User: The target is a PAS domain-containing protein from Hyphomicrobiales.

Target sequence: MDSRLMADRHPVLGRLYRLWLARGDGAALPLAENIAGRLADLDDVIVVIRRPAESDETPRIECSGRVVDRIFGVAMTGQPVGRLTPSSDHAENESALVFASGRTLMMEDQVELPGGPARIARLYLPLADSAGEVTAIIVGVAKVA

Starting binder sequence: SIRKIYVFSEDGDLLELEMYEDKDKGKIRLKFRLYSEKSEKEFEVTFKKDDSSEKKLLYAAIAPVAKAFKDSDISAEEFSDATQLIYSFIQ

Predicted complex (target, then binder):
């Protein structure tokens, strides 16, 4: 991906994407143990979601950065992924696609927040286990200026 | 409201898909923008929502986009994945 374009539109998410790319190994996805919780100031702008044990369960937020909690006005850790888009099933559908495909995805749309509707960008970055299965996703979250 | 989907190629091209639904007129407008190292290309299509086969109409609408972007690094599969996601959201 062209990092100039990301830096112009969503600087923080562009930094997150480049770091994720650097932690990968060629075509292999970054290991969850090597990246989650190791992003310094970028840990503030992400949630980590875990693939659920049952295929029909919704993924849950394993941990959440303080900037994300501030955006949504609530502690996001432990919440279902749908809390990223409270009035729609967008985050549920988006995360399902990323778990199934192992491909990155970025969405921008309107989200209902406590302070009123706002445009939010969500960047989904898959993480794998040693067998190459997608077991977690980092979701970078930013308000669009 | 407008929804945007970004599809990332491995070689640095970026496909931006912008969807707008005009509920009063029953129309869906899709704008495709391909950003490459030295150029931007844009293609726009409009189709009626709830025609006899929205999925078939969507695929017919994206065929000219694929042709217009044939020199890009965005694959036909990446186009299809992006449009399937949009189709699921307008249902």
């Amino acid at each position: 991906m062209d990092s100039r374009l990301m830096a112009d539109r969503h600087p923080v998410l562009g930094r997150l994407y480049r770091l994720w790319l650097a932690r990968g190994d060629g075509a292999a996805l970054p290991l969850a143990e090597n990246i989650a919780g190791r992003l310094a100031d970028l840990d503030d702008v992400i949630v980590v979601i875990r693939r659920p044990a049952e295929s029909d369960e919704t993924p849950r937020i394993e941990c959440s950065g303080r900037v994300v909690d501030r955006i949504f006005g609530v502690a996001m850790t432990g919440q279902p992924v749908g809390r990223l888009t409270p009035s729609s099933d967008h985050a549920e559908n988006e995360s399902a696609l990323v778990f199934a495909s192992g491909r990155t995805l970025m969405m921008e749309d309107q989200v209902e927040l406590p302070g009123g509707p706002a445009r939010i960008a969500r960047l989904y970055l898959p993480l794998a286990d040693s067998a190459g299965e997608v077991t977690a996703i980092i979701v970078g979250v930013a308000k669009v200026a | 409201s407008i929804r945007k989907i970004y599809v990332f190629s491995e070689d640095g091209d970026l496909l931006e898909l912008e969807m707008y639904e005009d509920k009063d007129k029953g129309k869906i407008r899709l704008k495709f923008r391909l950003y490459s190292e030295k150029s931007e290309k844009e293609f726009e299509v409009t189709f009626k929502k709830d025609d006899s086969s929205e999925k078939k109409l969507l695929y017919a609408a994206i065929a000219p986009v694929a042709k217009a972007f044939k020199d890009s690094d965005i694959s036909a599969e990446e186009f299809s994945d992006a449009t399937q996601l949009i189709y699921s959201f307008i249902q």

All structures and outcomes here are model predictions, not experimental findings.

What do S1D, R3Q and K4E do to the binder?

Advisor: This mutant ranks lower than the starting design, which remains the reference. On the binder's first strand, R3 hydrogen-bonds to target H90 and forms salt bridges with E94 and D109, while binder K4 pairs its backbone with target E108. The mutant has no reliable placement. All three mutations make this end of the binder more negative, which may suit those acidic neighbors poorly.

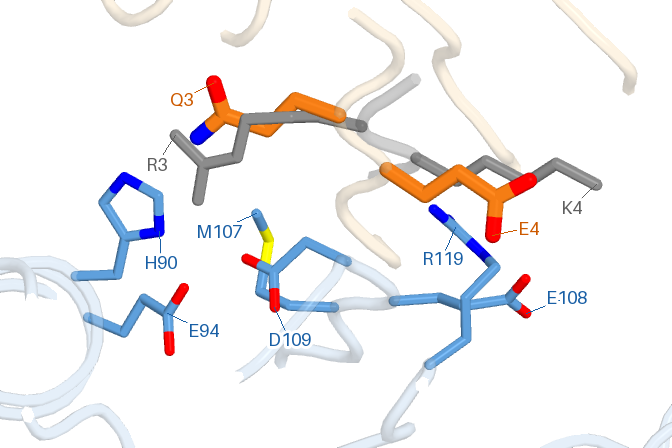
R3Q and K4E are overlaid on the reference pose near target H90, E94, E108 and D109, with old side chains gray, new ones orange and target residues blue. Only one of the repeated predictions is pictured each time, with dashes for its possible hydrogen bonds; the discussion ignores those that don't recur across predictions.

User: What about R3Q with F8V, G12N and E77Y?

Advisor: The predicted effect is negative. In the reference, binder F8 rests against target M6, M106 and L123, and binder G12 makes a backbone hydrogen bond with target D2. Binder E77 has no stable partner. Valine would cover less of the hydrophobic patch and asparagine would restrict the backbone, but the mutant's position is too uncertain to show the cause.

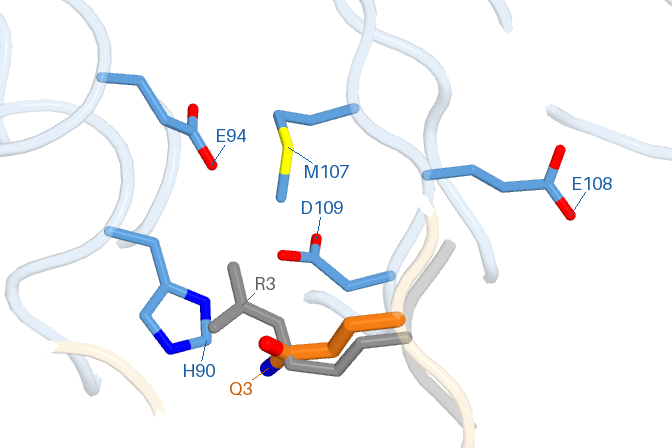
R3Q is shown beside target H90, E94 and D109.

User: And R3A alone?

Advisor: It scores far above the reference and replaces it. Alanine gives up the bonds to target H90, E94 and D109 and only grazes the surface. Binder S1 takes over from I2 in hydrogen-bonding to target R119, and binder F89 gains contact with target D109. The arginine sat near target R122, so crowding or charge repulsion may have outweighed its salt bridges. Glutamine also removes the charge, but it is larger than alanine and came with other mutations.

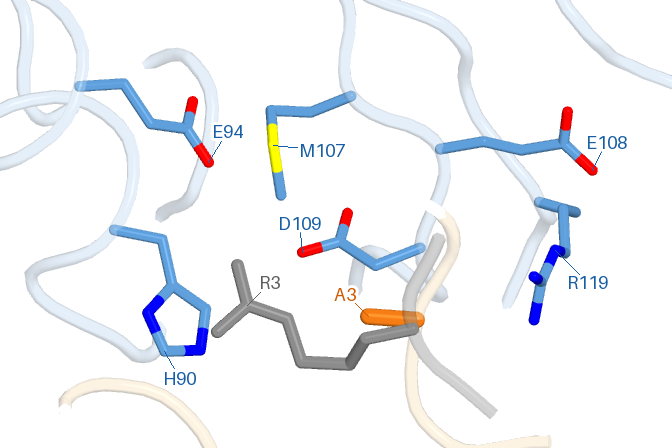
R3A is shown with target H90, E94, D109 and R119.

User: What happens with F89T?

Advisor: The binder becomes much less likely to bind, by the model. F89, on its second helix, lies against target H90, M107 and D109. With threonine, no dependable binding mode emerges, suggesting that a short polar side chain cannot replace the ring's broad packing surface.

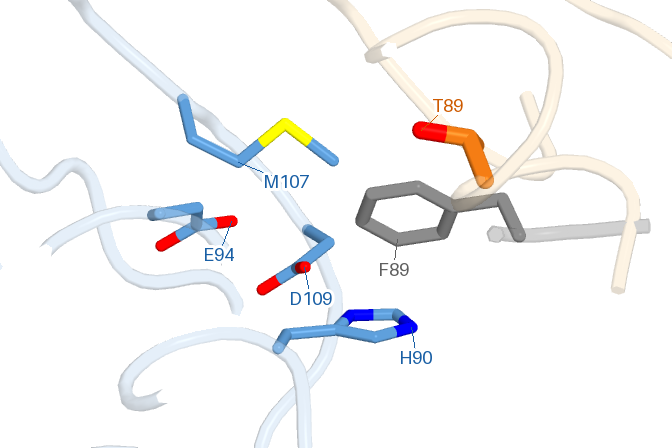
F89T is shown near target H90, M107 and D109.

User: How do S75T, D81A and F89L fare?

Advisor: Together they rank far lower. Binder S75 has no lasting target contact, but D81 touches target L97 and forms a salt bridge with target R103, which alanine cannot make. Leucine keeps position 89 hydrophobic, yet the binder again cannot be placed reliably. That fits a need for the aromatic ring, though this mutant does not isolate it.

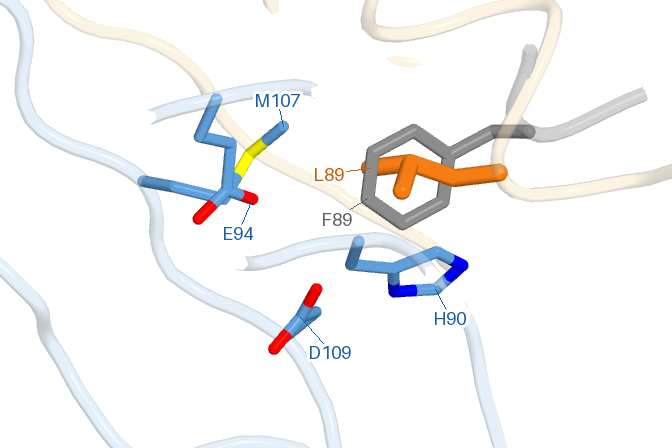
F89L appears beside target H90, M107 and D109.

User: What if D81A comes with F8Q?

Advisor: The predicted effect is positive, and both mutations enter the reference. On the first strand, Q8 gives up phenylalanine's contacts with target M106 and L123, but hydrogen-bonds to the backbone of target R4 and M6 while resting on L5 and M6. Binder A81 loses the salt bridge to target R103, and binder E10 gains one. These new polar bonds may repay the lost packing, although neither mutation can be credited alone.

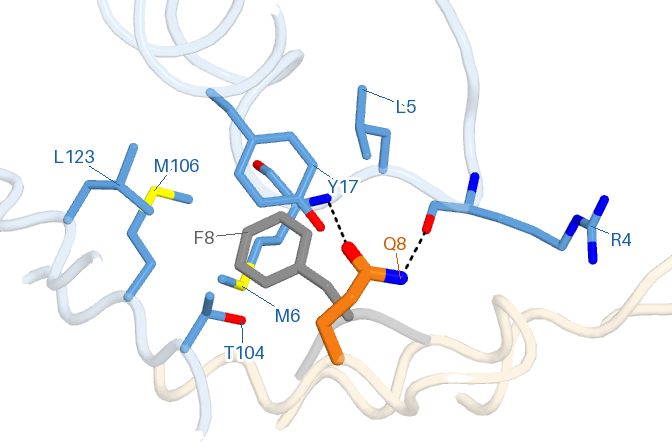
F8Q is shown among target R4, L5, M6, M106 and L123.

User: What do S1W, K4L, Y6I and E40Q do?

Advisor: They are predicted to destabilize the complex greatly, leaving its arrangement unresolved. In the reference, binder Y6 lies against target M6, R9 and M106 and hydrogen-bonds to E108. Isoleucine lacks both its ring and its hydroxyl. S1W also replaces the serine that bonds to target R119, and K4L removes a positive charge beside target E108. Any of these could matter, while binder E40 only brushes the target.

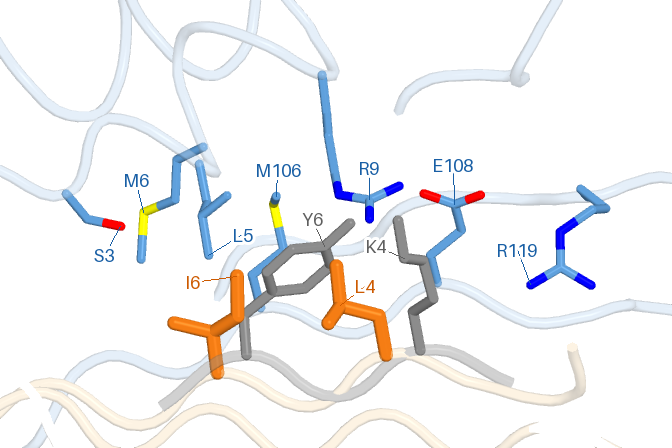
Y6I and K4L are shown with target M6, R9, M106 and E108.

User: And K4R, Y6T, E37S and E78L?

Advisor: This mutant scores far below the reference. Arginine preserves the charge at position 4, but the Y6 ring is gone again. So are binder E37, which touched target R4, and binder E78, which formed a salt bridge with target R103. With no trustworthy structure for the mutant, losing tyrosine is only a plausible shared cause.

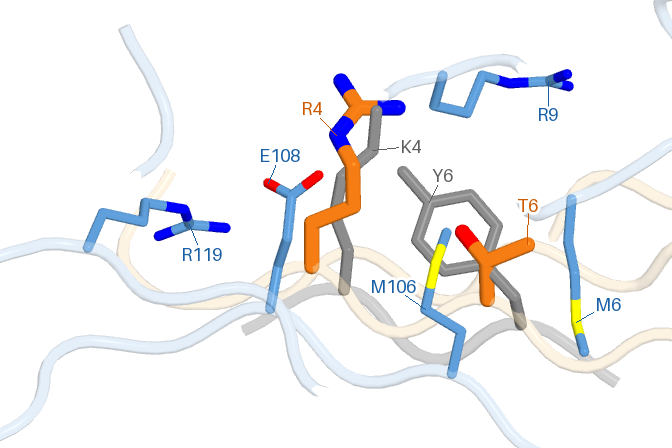
Y6T and K4R are overlaid on the reference pose near target M6, R9, M106 and E108.

User: What about I5L, V7L and E10W?

Advisor: The mutant ranks higher and becomes the reference. Binder L5 keeps contact with target M107 and adds L105. Binder L7 reaches target R103 and L105, where valine made no steady contact. In the following loop, W10 trades the salt bridge with target R103 for packing against target W20, L21, G24, G26, A27 and A28. Binder Q8 now hydrogen-bonds to target Y17 and pairs backbones with T104. Broader nonpolar burial and longer strand pairing probably both contribute.

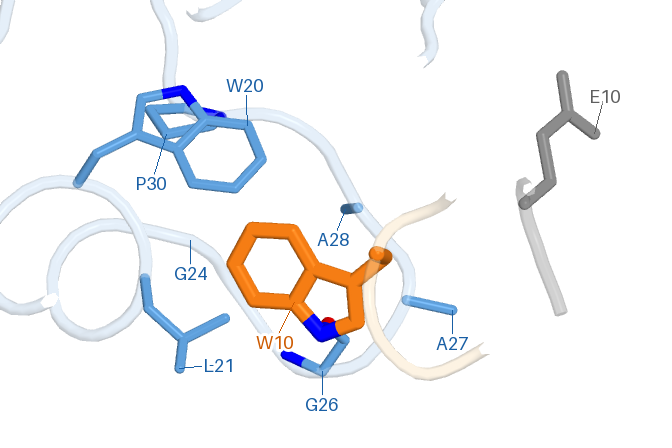
E10W is shown near target W20, L21, A27 and A28, with the old binder overlaid on the new pose.

User: What does S9D do alone?

Advisor: It makes the design less likely to bind, by the model. Binder S9, at the end of the first strand, hydrogen-bonds to target R103. Aspartate makes a salt bridge there instead, and binder K4 gains one with target E108. These contacts look favorable and do not explain the drop.

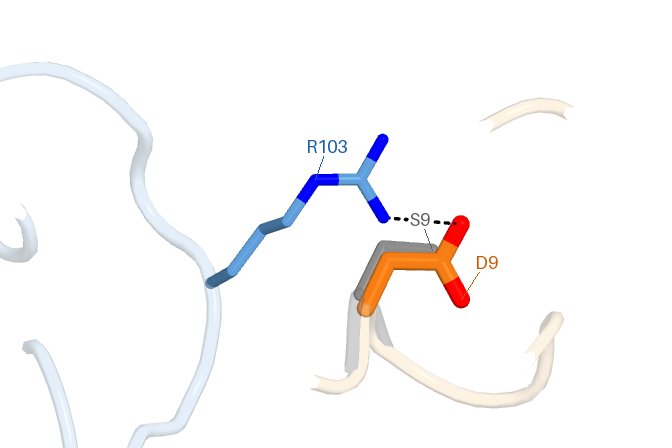
S9D is shown beside target R103.

User: How about A3G, Y6N, S9N and A81S?

Advisor: The predicted effect is strongly negative, with no well-defined complex. Y6N removes the ring that lies on target R9 and M106, S9N alters a partner of target R103, and A81S puts a hydroxyl beside hydrophobic target L97. Glycine may also loosen the first strand. The effects cannot be separated, but replacing Y6 again accompanies a large loss.

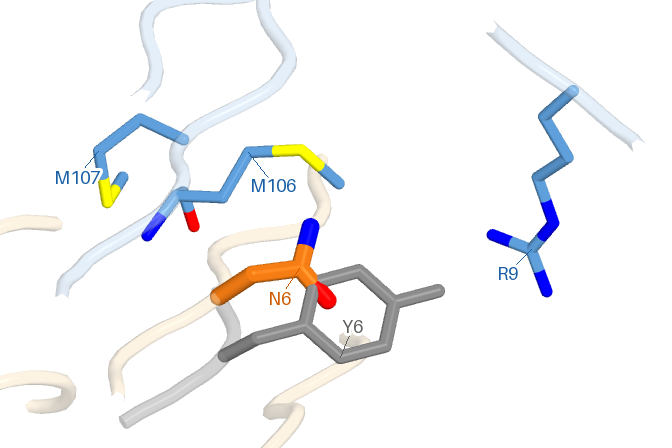
Y6N is overlaid on the reference pose near target R9, M106 and M107.

User: What comes of Q8E, W10L and D73G?

Advisor: This combination scores below the reference. Binder E8 keeps hydrogen bonds to target Y17 and T104. However, binder L10 touches target R103 instead of the patch around W20, and binder G73 loses aspartate's salt bridge and backbone hydrogen bond to target R103. Binder S88 also loses its bond to target H90. These losses may together account for the result.

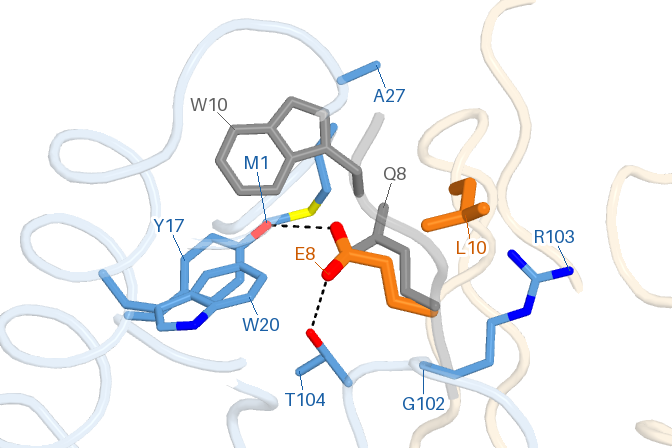
Q8E and W10L are shown with target Y17, W20, R103 and T104.

User: And L5Q, L7I and E78M?

Advisor: They rank far lower, and the model finds no convincing fit. Glutamine puts a polar group where binder L5 meets target L105 and M107, probably a costly place to bury it. Isoleucine changes the shape facing target R103 and L105, and methionine cannot keep binder E78's salt bridge to target R103.

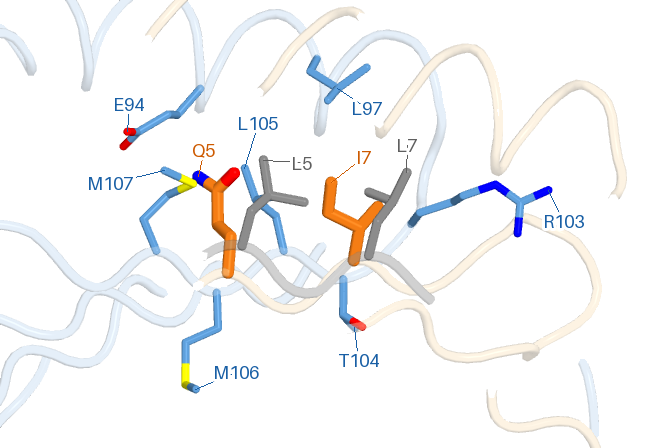
L7I and L5Q are overlaid on the reference pose near target R103, L105 and M107.

User: What do Q8E, S9Q and W10I give?

Advisor: A design much less likely to bind, by the model. In the reference, this stretch bonds to target Y17, T104 and R103 and covers the W20 patch. The mutant's own contacts are uncertain. Since E8 kept its hydrogen bonds in an earlier mutant, the other mutations, or the combination, may be responsible.

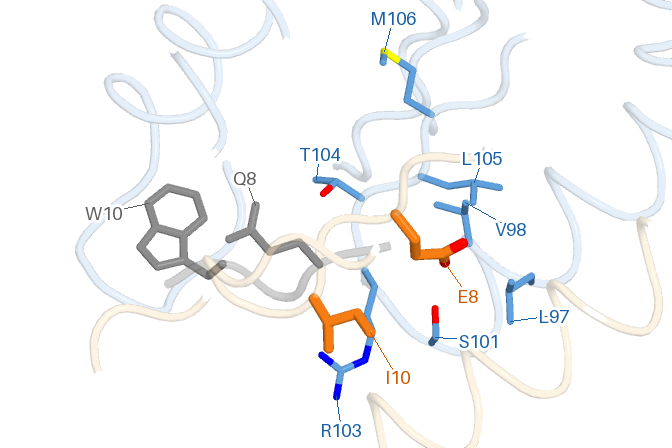
W10I and Q8E are overlaid on the reference pose with target R103, T104 and L105.

User: What about I2D, K4F, Q8S and A82W?

Advisor: These are predicted to destabilize the complex sharply, and no clear orientation remains. I2D and K4F make the binder more negative near target E108 and D109, and serine may be too short to reach target Y17 as glutamine does. Tryptophan adds considerable bulk at a helix position that had no steady contact. No single cause stands out.

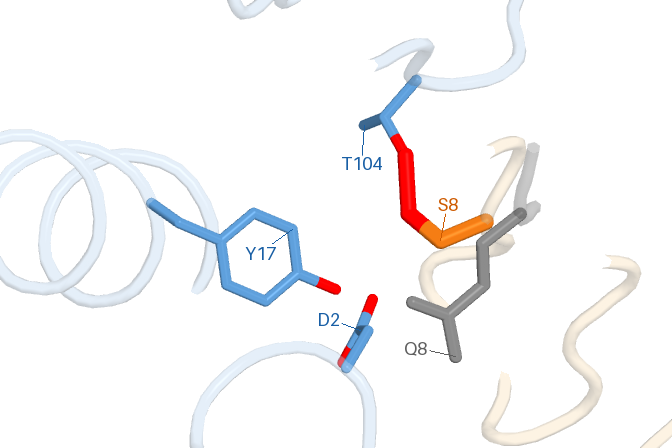
Q8S is shown with target D2, Y17 and T104.

User: How do W10L, S72L, A82L and L85V fare?

Advisor: They score above the reference and are kept. Binder L10 lies against target W20, A28 and L29, staying on the patch it left in the earlier W10L mutant. On the second helix, L82 gains contact with target L97, while binder V85 retains target N93, E94 and L97. Binder L72 only skims target R103. Binder L7 also reaches target L97, so tighter packing there may outweigh the lost bonds from binder Q8 to target Y17 and from the charge of binder D73 to target R103.

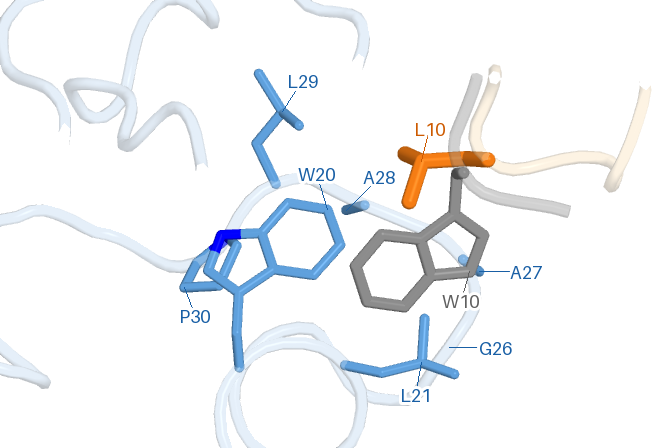
W10L is shown near target W20, A28 and L29.

User: Which design is best overall?

Advisor: That last mutant, which ranks far higher than the start. It carries R3A, I5L, V7L, F8Q, E10L, S72L, D81A, A82L and L85V.

Final binder sequence: SIAKLYLQSLDGDLLELEMYEDKDKGKIRLKFRLYSEKSEKEFEVTFKKDDSSEKKLLYAAIAPVAKAFKDLDISAEEFSALTQVIYSFIQ

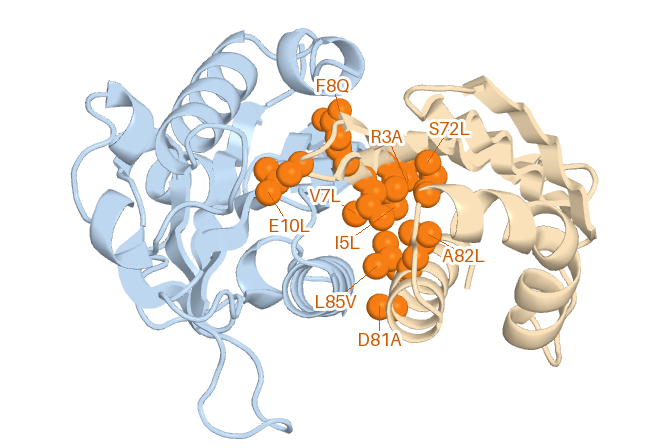
The final complex is shown with the target pale blue, the binder pale orange and side chains that differ from the start as orange spheres.

User: What does this target want from a binder?

Advisor: The predictions favor a strand whose K4, Y6 and Q8 pair backbones with target E108, M106 and T104. Along the binder, they favor a small alanine at 3, leucines at 5 and 7 against target L105, and apparently an aromatic ring at 6. Binder position 8 can be polar, while 10 suits leucine or tryptophan against target W20.

On the binder's second helix, they favor nonpolar residues at 81, 82 and 85 around target L97, an acidic residue at 78 facing target R103, and phenylalanine at 89 over target H90, M107 and D109.

Single mutations argue against arginine at binder position 3, aspartate at 9 and threonine at 89. Combined mutants argue more tentatively against replacing Y6, making position 5 polar or making the N-terminus acidic. Overall, the predictions favor backbone pairing and well-fitted nonpolar packing over extra salt bridges.